Q: The target is a bacterial Activator of Hsp90 ATPase homologue 1/2-like C-terminal domain-containing protein: MPSHALRHVVNITGDAAKVHGALTTLEGLKGWTMAEVSGKGGVGSQWTLKYPSGPTFVWEVTAQDDHKVAWKCASGPGDSAGTTVTFDLGKTPHGRVQIAFSHAGWPHQQGNFDKCNALWGMMLHHLRSYVEKGKVAPAYS

The starting binder is an antibody Fv: VH: QVQLVQSGAEVKKPGASVKVSCKAFGYNIFFTVIHWVRQAPGQGLEWVGWIFNYSGYTNYAQKFQGRVTMTRDTSISTAYMELSRLRSDDTAVYYCAREVFGDDDFDIWGQGTMVTVSS VL: DIQMTQSPSSVSASVGDRVTIACRASESVYSKLNWYQQRPGKAPQLLIYAASNLQSGVPSRFSGSGSGTDFTLTINSLQPEDFATYYCQQFFSTYLTFGGGTKLEIK

Backbone model:
């Protein structure tokens, strides 16, 4: 019954539509996730993020509106299946786009929780670089 | 073939440091974790710690905190373990082992590196 | 740290015998329990992951069972090549630990 979440906040200088597109389109996800990405997008669809010699995540899109993008893990390593990811988009007082990120529904805070926390921290910085500077984080091969 | 190849045997005096390398062949190490495990002569296996190659983030067994440093160089597919202030009870075979991120097992092991600490 | 206690520490058995090796964790590791085989002079090799799943290429005479704190490795119809030391290992905690090992000697 206990449920745990890891959380990050990232602030991005740029257009909210560009941030939203980075989270919701094939080209966007290819730009920052460093994965081989497949999928169509849209609520009810699945994104497959395959890391060569690494994990494969299958994320079901459960919410996609102007202020919220949410995914449920349909398949993934460790205890990640059944967990949920949420990107809540807002603004800072200085007008930057703020993403309040959570990856919730973990049964424990042991093992892979810490590794995933470090992974998401790095990935969200790639997202910021992609939106702000156009830097693509290509799939590692 | 997928494999981990470690550097050769080392003989050290007490108080010195040793740095063991673990080079990956046949796969991309970036989204994998390298664990280090040691085995003193005639003894069981002891976990030393891990490094997540993507981020460089590490986790060390409490016994080794302050004496071990794990690093990697992804451009040459190599992970490293450095153990400092060596003492005779650090004499062991040191193995590197791969965890595919989140698989929660060690599916590929290096051949081991004998480190002998003697006065 | 989660202590892993293996028993027996050694066992002698004949070819064809059924052998069981026990592993007990000092607290629940759920199903995050692996078994490794180490032949003399060699690196360990993964046999069983997540308590009961057979690693690819491992003979079907090996099996694992258990959850929580009590786990068992079973070898049905022991073969001469099964002479080795067997280790359990929990992968639940932030700090990983191994059992003390069980040396299997073939009569």
């Amino acid at each position: 019954m206990p449920s745990h979440a890891l959380r990050h906040v990232v602030n991005i200088t740029g257009d909210a539509a560009k941030v939203h597109g980075a989270l919701t389109t094939l080209e966007g996800l290819k730009g920052w996730t460093m994965a081989e990405v497949s999928g169509k997008g849209g609520v009810g669809s699945q994104w497959t993020l395959k890391y060569p010699s690494g994990p494969t995540f299958v994320w079901e899109v459960t919410a996609q509106d102007d202020h919220k993008v949410a995914w449920k893990c349909a398949s993934g390593p460790g205890d990640s299946a059944g967990t949920t990811v949420t990107f809540d988009l807002g603004k800072t007082p200085h007008g930057r786009v703020q993403i309040a990120f959570s990856h919730a529904g973990w049964p424990h805070q042991q093992g892979n929780f810490d590794k995933c926390n470090a992974l998401w921290g790095m990935m969200l910085h790639h997202l910021r670089s992609y939106v702000e500077k156009g830097k693509v984080a290509p799939a590692y091969s | 073939q997928v494999q981990l190849v470690q550097s050769g045997a080392e003989v050290k005096k007490p108080g010195a440091s040793v740095k063991v390398s673990c080079k990956a062949f046949g796969y991309n190490i970036f989204f994998t974790v390298i664990h280090w495990v040691r085995q003193a002569p005639g003894q069981g296996l002891e976990w030393v710690g891990w490094i997540f190659n993507y981020s460089g983030y590490t986790n060390y067994a409490q016994k080794f905190q302050g004496r071990v440093t794990m690093t990697r160089d992804t451009s040459i597919s190599t992970a490293y373990m450095e153990l400092s202030r060596l003492r005779s009870d650090d004499t062991a075979v040191y193995y590197c082992a791969r965890e595919v991120f989140g698989d929660d097992d060690f599916d590929i092991w290096g051949q081991g590196t004998m480190v002998t600490v003697s006065s | 740290d989660i202590q892993m206690t293996q028993s027996p520490s050694s066992v002698s058995a004949s070819v064809g015998d059924r052998v069981t090796i026990a592993c007990r964790a000092s607290e629940s590791v759920y199903s995050k329990l692996n078994w490794y085989q180490q032949r003399p002079g060699k690196a360990p090799q993964l046999l069983i992951y997540a308590a009961s799943n057979l690693q690819s290429g491992v003979p079907s005479r090996f099996s694992g069972s258990g959850s929580g704190t009590d786990f068992t490795l079973t070898i049905n119809s022991l073969q001469p090549e099964d002479f080795a030391t067997y280790y359990c290992q929990q992968f639940f905690s932030t700090y990983l630990t191994f059992g003390g090992g069980t040396k299997l000697e073939i009569k």

Where do they meet?

A: The site centres on a target helix bearing Lys115, Leu119 and Met122, flanked by Pro55, Pro77 and a polar loop around Gln110. Binder residues carry H: or L: for the heavy or light chain, target residues have no prefix, and each chain is numbered sequentially. All structures and outcomes here are computed, not measured.

Q: H:Phe52 and H:Tyr54 rest on Leu119, the latter also reaching Met122 and His126, while L:Tyr30 has no regular partner. Does tyrosine in place of H:Phe52, with aspartate in place of H:Tyr54 and tryptophan in place of L:Tyr30, improve complementarity?

A: No, predicted binding worsens greatly. No reliable pose emerges, so contacts cannot explain it, though added polarity beside Leu119 may be costly.

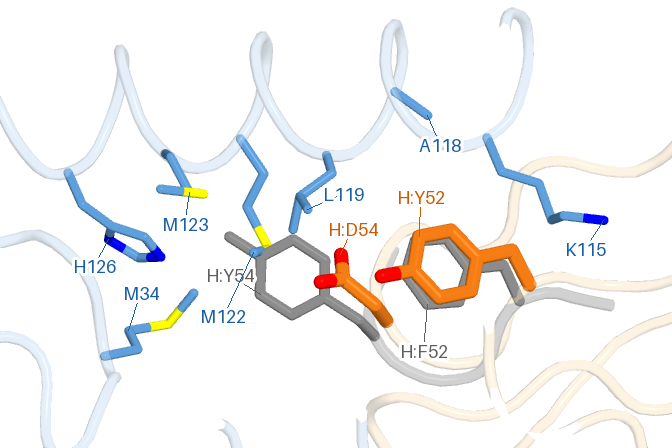
Aspartate in place of H:Tyr54 and tyrosine in place of H:Phe52 near Leu119 and Met122, with old side chains gray, new ones orange and target residues blue. Each close-up shows one of several predicted models, with close polar atoms joined by dashes; a bond that most other predictions lack is treated as absent in the text.

Q: H:Phe30 lies against Met34 and Tyr140. Tell me whether leucine in place of H:Phe30, with alanine in place of the helix-contacting H:Tyr54, affects binding.

A: It seems to: predicted binding improves, and this mutant becomes the working design. Leucine keeps Tyr140, alanine keeps Met122, and H:Phe31 now reaches Met122 too. Smaller neighbours may let that ring settle, but neither substitution can be credited alone.

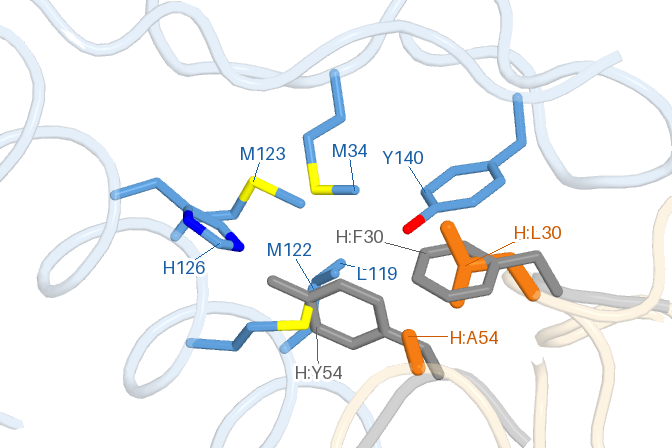
Alanine in place of H:Tyr54 and leucine in place of H:Phe30, with Met34, Met122 and Tyr140.

Q: L:Ser93 only grazes Gln110 and Gly111. Verdict on aspartate in its place?

A: Predicted to be detrimental. Aspartate just brushes Gln110, while L:Thr94 loses its backbone hydrogen bond to that residue and H:Phe31 loses Met123. An unpaired charge may nudge the binder out of position.

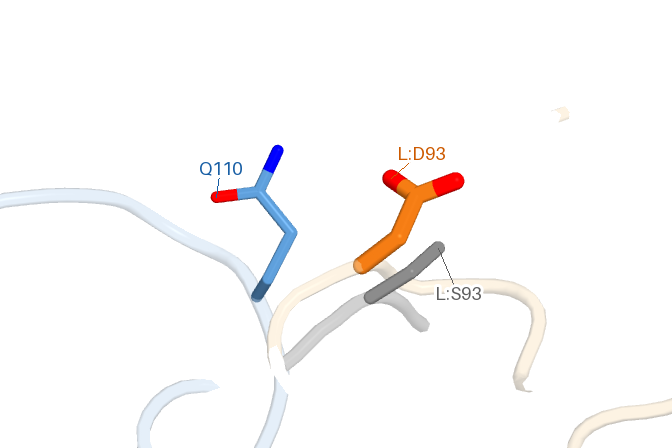
Aspartate in place of L:Ser93, beside Gln110.

Q: H:Phe101 nestles among Pro55, Pro77, Lys115, Cys116 and Leu119, whereas H:Ser55 skims Ala118 and Met122. How would binding shift with aspartate in place of each, plus arginine in place of L:Ser93 by Gln110?

A: It would likely weaken sharply, and the prediction finds no trustworthy pose. Putting a charge where a ring fills a largely nonpolar pocket is the likeliest cause, although the other substitutions may contribute.

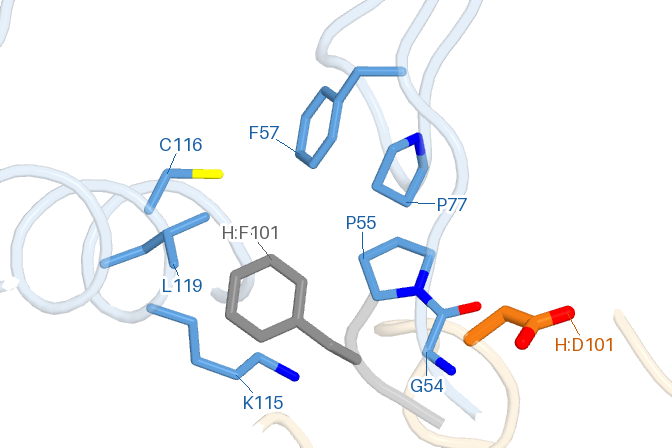
Aspartate in place of H:Phe101, overlaid on the earlier pose among Pro55, Pro77, Cys116 and Leu119.

Q: L:Thr94 hydrogen-bonds to Gln110 through both backbone and side chain. Does asparagine in its place improve complementarity?

A: Yes, modelled binding improves, and the working design takes it on. Asparagine retains the backbone bond, lies against Gln110 and bonds to the backbone of Gly111. Its amide probably reaches farther into this loop than threonine's hydroxyl.

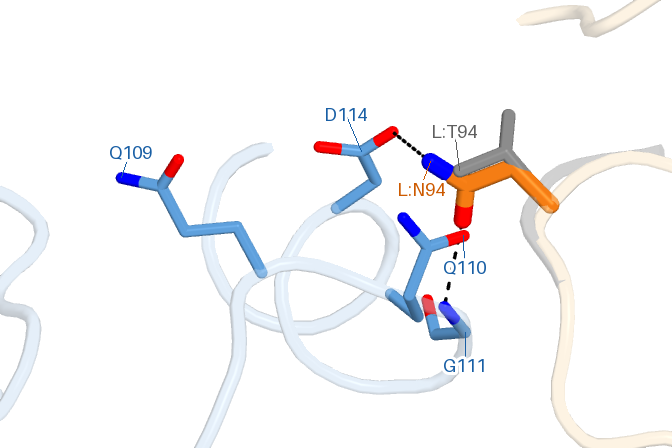
Asparagine in place of L:Thr94, with Gln110 and Gly111.

Q: H:Asn28 currently leans on Tyr140. Tell me whether serine in its place affects binding, together with threonine in place of L:Asn94 at Gln110 and Gly111.

A: It seems to: computed binding weakens. Serine scarcely meets Ser53 and Ser141, and threonine gives up the Gly111 bond. Undoing the previous gain plausibly accounts for the decline.

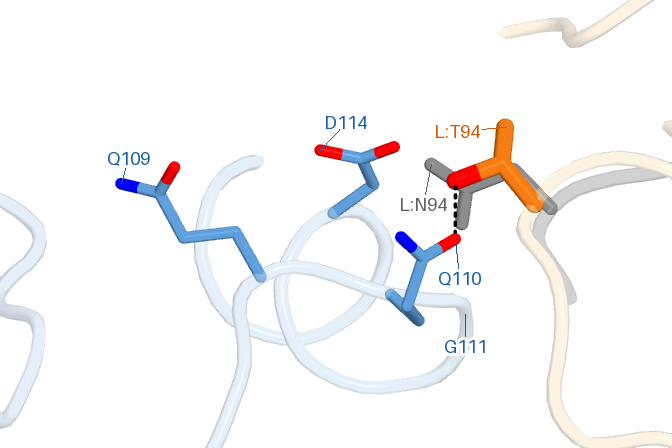
Threonine in place of L:Asn94, with Gln110 and Gly111.

Q: H:Asp103 makes no lasting contact with the target. Verdict on tyrosine in its place?

A: Beneficial in the prediction, so it joins the working design. Tyrosine lies against Pro55 and Pro77. Aromatic rings pair well with proline rings, which likely turns an idle position into useful packing.

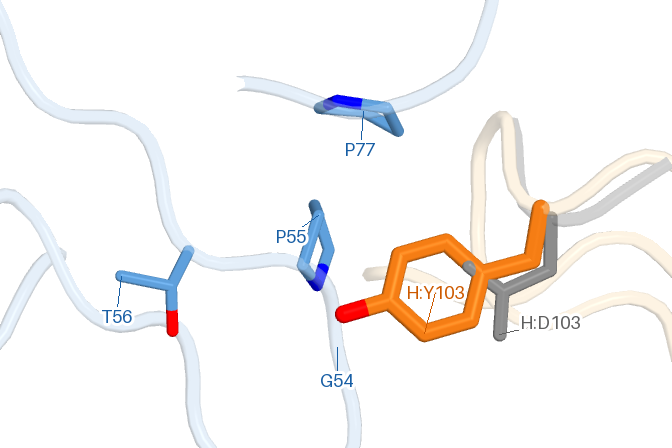
Tyrosine in place of H:Asp103, with Pro55 and Pro77.

Q: The backbone of H:Asn28 now hydrogen-bonds to Ser53. How would binding shift with just serine in its place?

A: It is predicted to stay about level, and asparagine remains. Serine makes the same backbone bond, suggesting that the side chain matters little here.

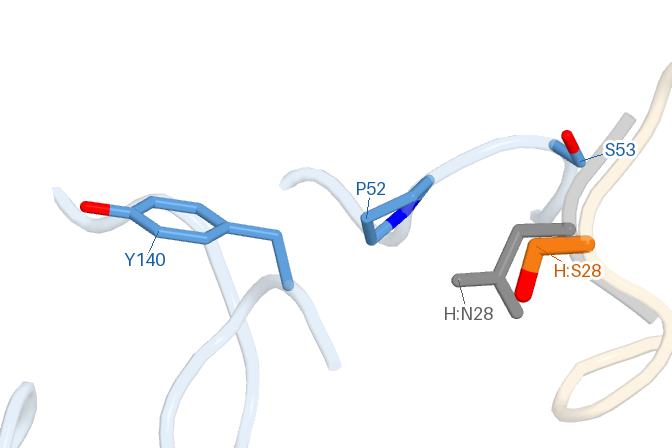
Serine in place of H:Asn28, near Ser53 and Tyr140.

Q: H:Val33 sits against Lys115, L:Phe91 grazes it, and L:Lys32 forms a salt bridge with Asp79. Do serine in place of H:Val33, arginine in place of L:Lys32 and tyrosine in place of L:Phe91 improve complementarity?

A: No, predicted binding is much worse. Arginine preserves the bridge, but serine hardly reaches Lys115 and tyrosine has no stable contact. H:Phe31 also loses Met123, and L:Phe92 loses Gln110. Looser packing around Lys115 may be responsible.

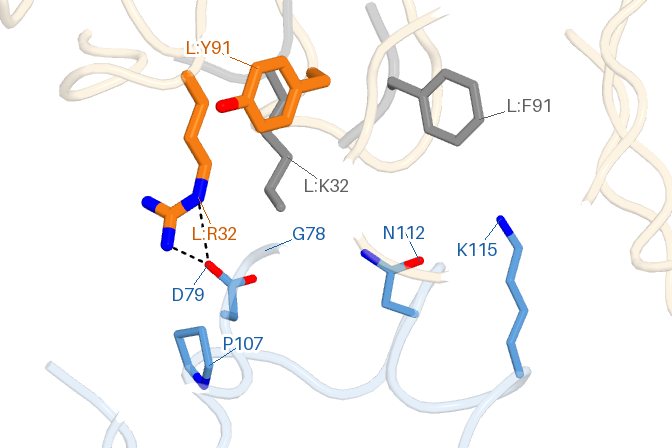
Arginine in place of L:Lys32 and tyrosine in place of L:Phe91, with Asp79 and Lys115.

Q: H:Phe52 touches Leu119, and H:Val100 touches Gly54. Tell me whether methionine in place of H:Phe52 and histidine in place of H:Val100 affect binding.

A: They seem to: modelled binding weakens greatly. Methionine spans Lys115, Ala118 and Leu119, but histidine finds no steady partner, H:Gly102 loses its bond to Asn112, and H:Tyr103 leaves Pro55. A disturbed heavy-chain CDR3 loop could outweigh methionine's wider reach.

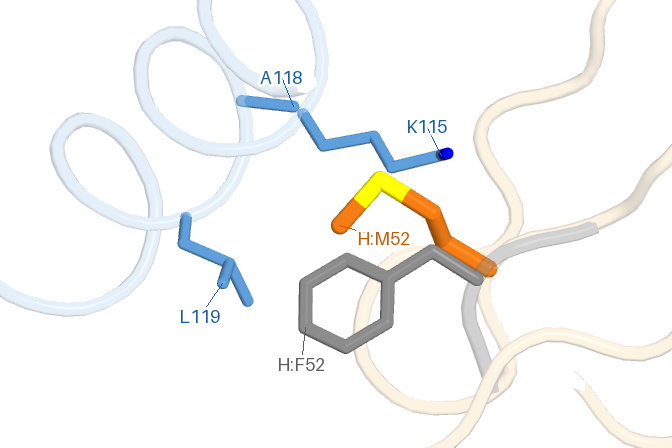
Methionine in place of H:Phe52, with Lys115, Ala118 and Leu119.

Q: H:Asp104 bonds to Asn112, L:Ser93 skims Gln110 and Gly111, and L:Asn94 bonds to both of those and now Asp114. Verdict on asparagine in place of H:Asp104, with threonine in place of both L:Ser93 and L:Asn94?

A: Neutral as computed, so the working design stands. H:Asn104 adds a bond to Lys115 and L:Thr93 stays marginal, while L:Thr94 lacks the Gly111 bond and H:Gly102 loses one to Gly78. Gains and losses may cancel.

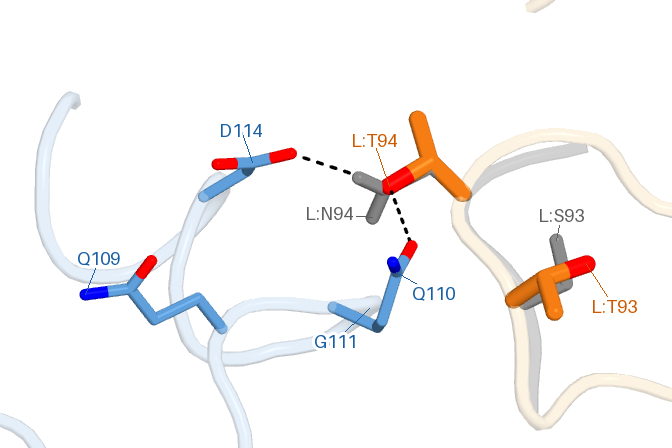
Threonine in place of both L:Asn94 and L:Ser93, with Gln110, Gly111 and Asp114.

Q: How would binding shift with methionine in place of H:Ser55, which skims the helix, isoleucine in place of H:Val100 on Gly54, and leucine in place of H:Asp104, the partner of Asn112?

A: No real shift is expected, and this mutant is set aside. Methionine covers Ala118 and Met122, isoleucine adds Pro55, and leucine meets Gly111 and Asn112. Lost hydrogen bonds to Asn112, Gly78 and Asp114 perhaps offset that packing.

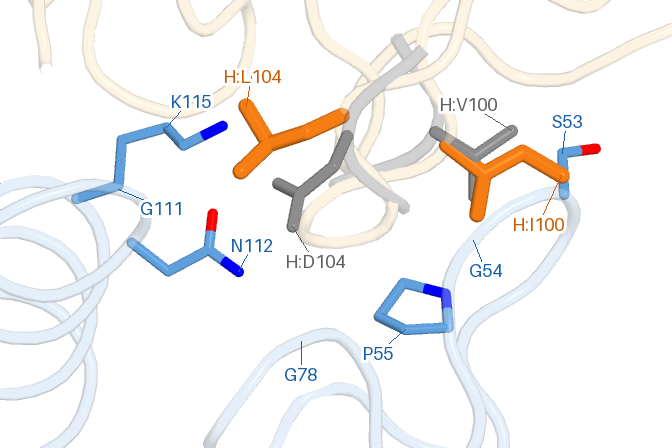
Isoleucine in place of H:Val100 and leucine in place of H:Asp104, with Gly54, Pro55 and Asn112.

Q: H:Val100 and H:Asp104 still meet Gly54 and Asn112 respectively, while H:Asp105 has no consistent contact. Do isoleucine in place of H:Val100, asparagine in place of H:Asp104 and tyrosine in place of H:Asp105 improve complementarity?

A: Yes, predicted binding improves, and all three enter the working design. Isoleucine adds Pro55 and asparagine bonds to Asn112 and Lys115, although bonds to Gly78 and Asp114 disappear elsewhere. Tyrosine finds no regular partner, and the other two each appear in a neutral mutant, so contacts explain the gain only partly.

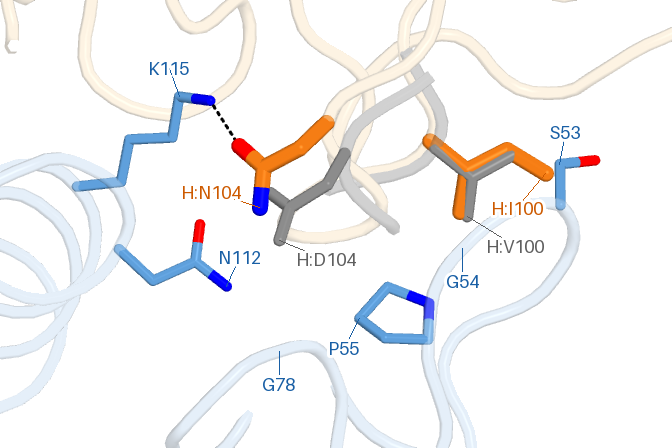
Isoleucine in place of H:Val100 and asparagine in place of H:Asp104, with Pro55, Asn112 and Lys115.

Q: H:Ile100 covers Gly54 and Pro55, the H:Gly102 backbone bonds to Asn112, and L:Ser93 brushes Gln110. Tell me whether glutamine in place of H:Ile100, threonine in place of H:Gly102 and tyrosine in place of L:Ser93 affect binding.

A: They seem to: computed binding weakens severely. Tyrosine settles on Gln110, but glutamine disengages and threonine merely grazes Pro77 and Gly78. Despite new contacts elsewhere, H:Phe101 loses Cys116 and H:Phe31 loses Met123. The loop may need glycine's flexibility, isoleucine's packing or both.

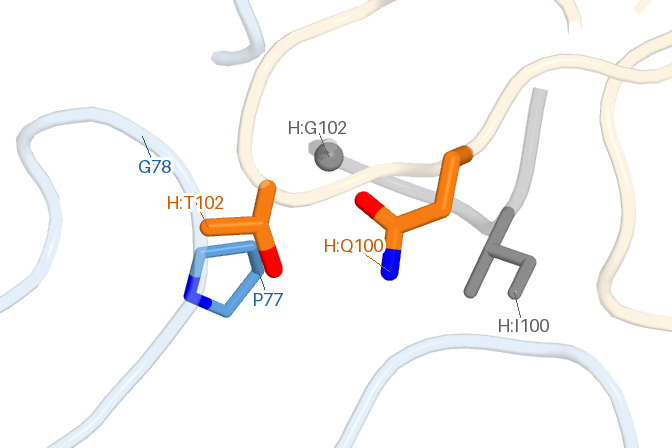
Threonine in place of H:Gly102 and glutamine in place of H:Ile100 near Pro77 and Gly78, with the old binder overlaid on the new pose.

Q: Which design ranks highest overall?

A: The one carrying H:Leu30, H:Ala54, H:Ile100, H:Tyr103, H:Asn104, H:Tyr105 and L:Asn94. Its interface is confidently modelled, and its predicted binding is far better than the start's: VH: QVQLVQSGAEVKKPGASVKVSCKAFGYNILFTVIHWVRQAPGQGLEWVGWIFNASGYTNYAQKFQGRVTMTRDTSISTAYMELSRLRSDDTAVYYCAREIFGYNYFDIWGQGTMVTVSS VL: DIQMTQSPSSVSASVGDRVTIACRASESVYSKLNWYQQRPGKAPQLLIYAASNLQSGVPSRFSGSGSGTDFTLTINSLQPEDFATYYCQQFFSNYLTFGGGTKLEIK

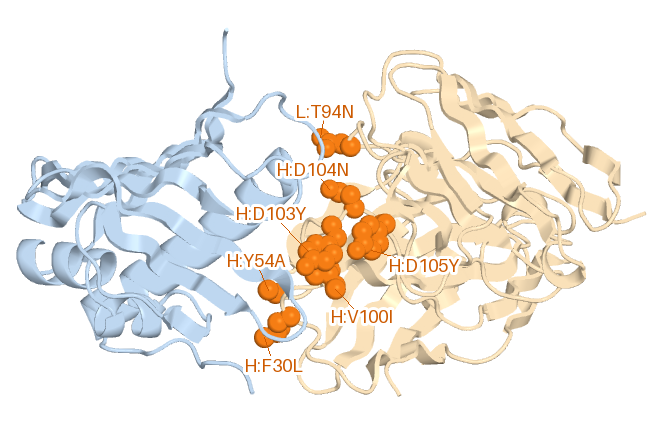
The final complex, with the target pale blue, the binder pale orange and side chains that differ from the start as orange spheres.

Q: What does this target want from a binder?

A: The predictions favor an aromatic core of H:Phe31, H:Phe52 and H:Phe101 around Leu119, with H:Trp50 against Lys115. Salt bridges join H:Glu99 to Lys115 and L:Lys32 to Asp79. The clearest single gains are tyrosine at H:103, against the prolines, and asparagine at L:94, reaching the Gly111 backbone. In combination, they also favor smaller nonpolar residues at H:30 and H:54, and a branched aliphatic at H:100 with an amide at H:104 and tyrosine at H:105.

They disfavor aspartate at L:93. With less certainty, since these substitutions come in groups, they argue against charge in the core, polar residues at H:100, replacing H:Phe52 or H:Gly102, and thinning the packing around Lys115.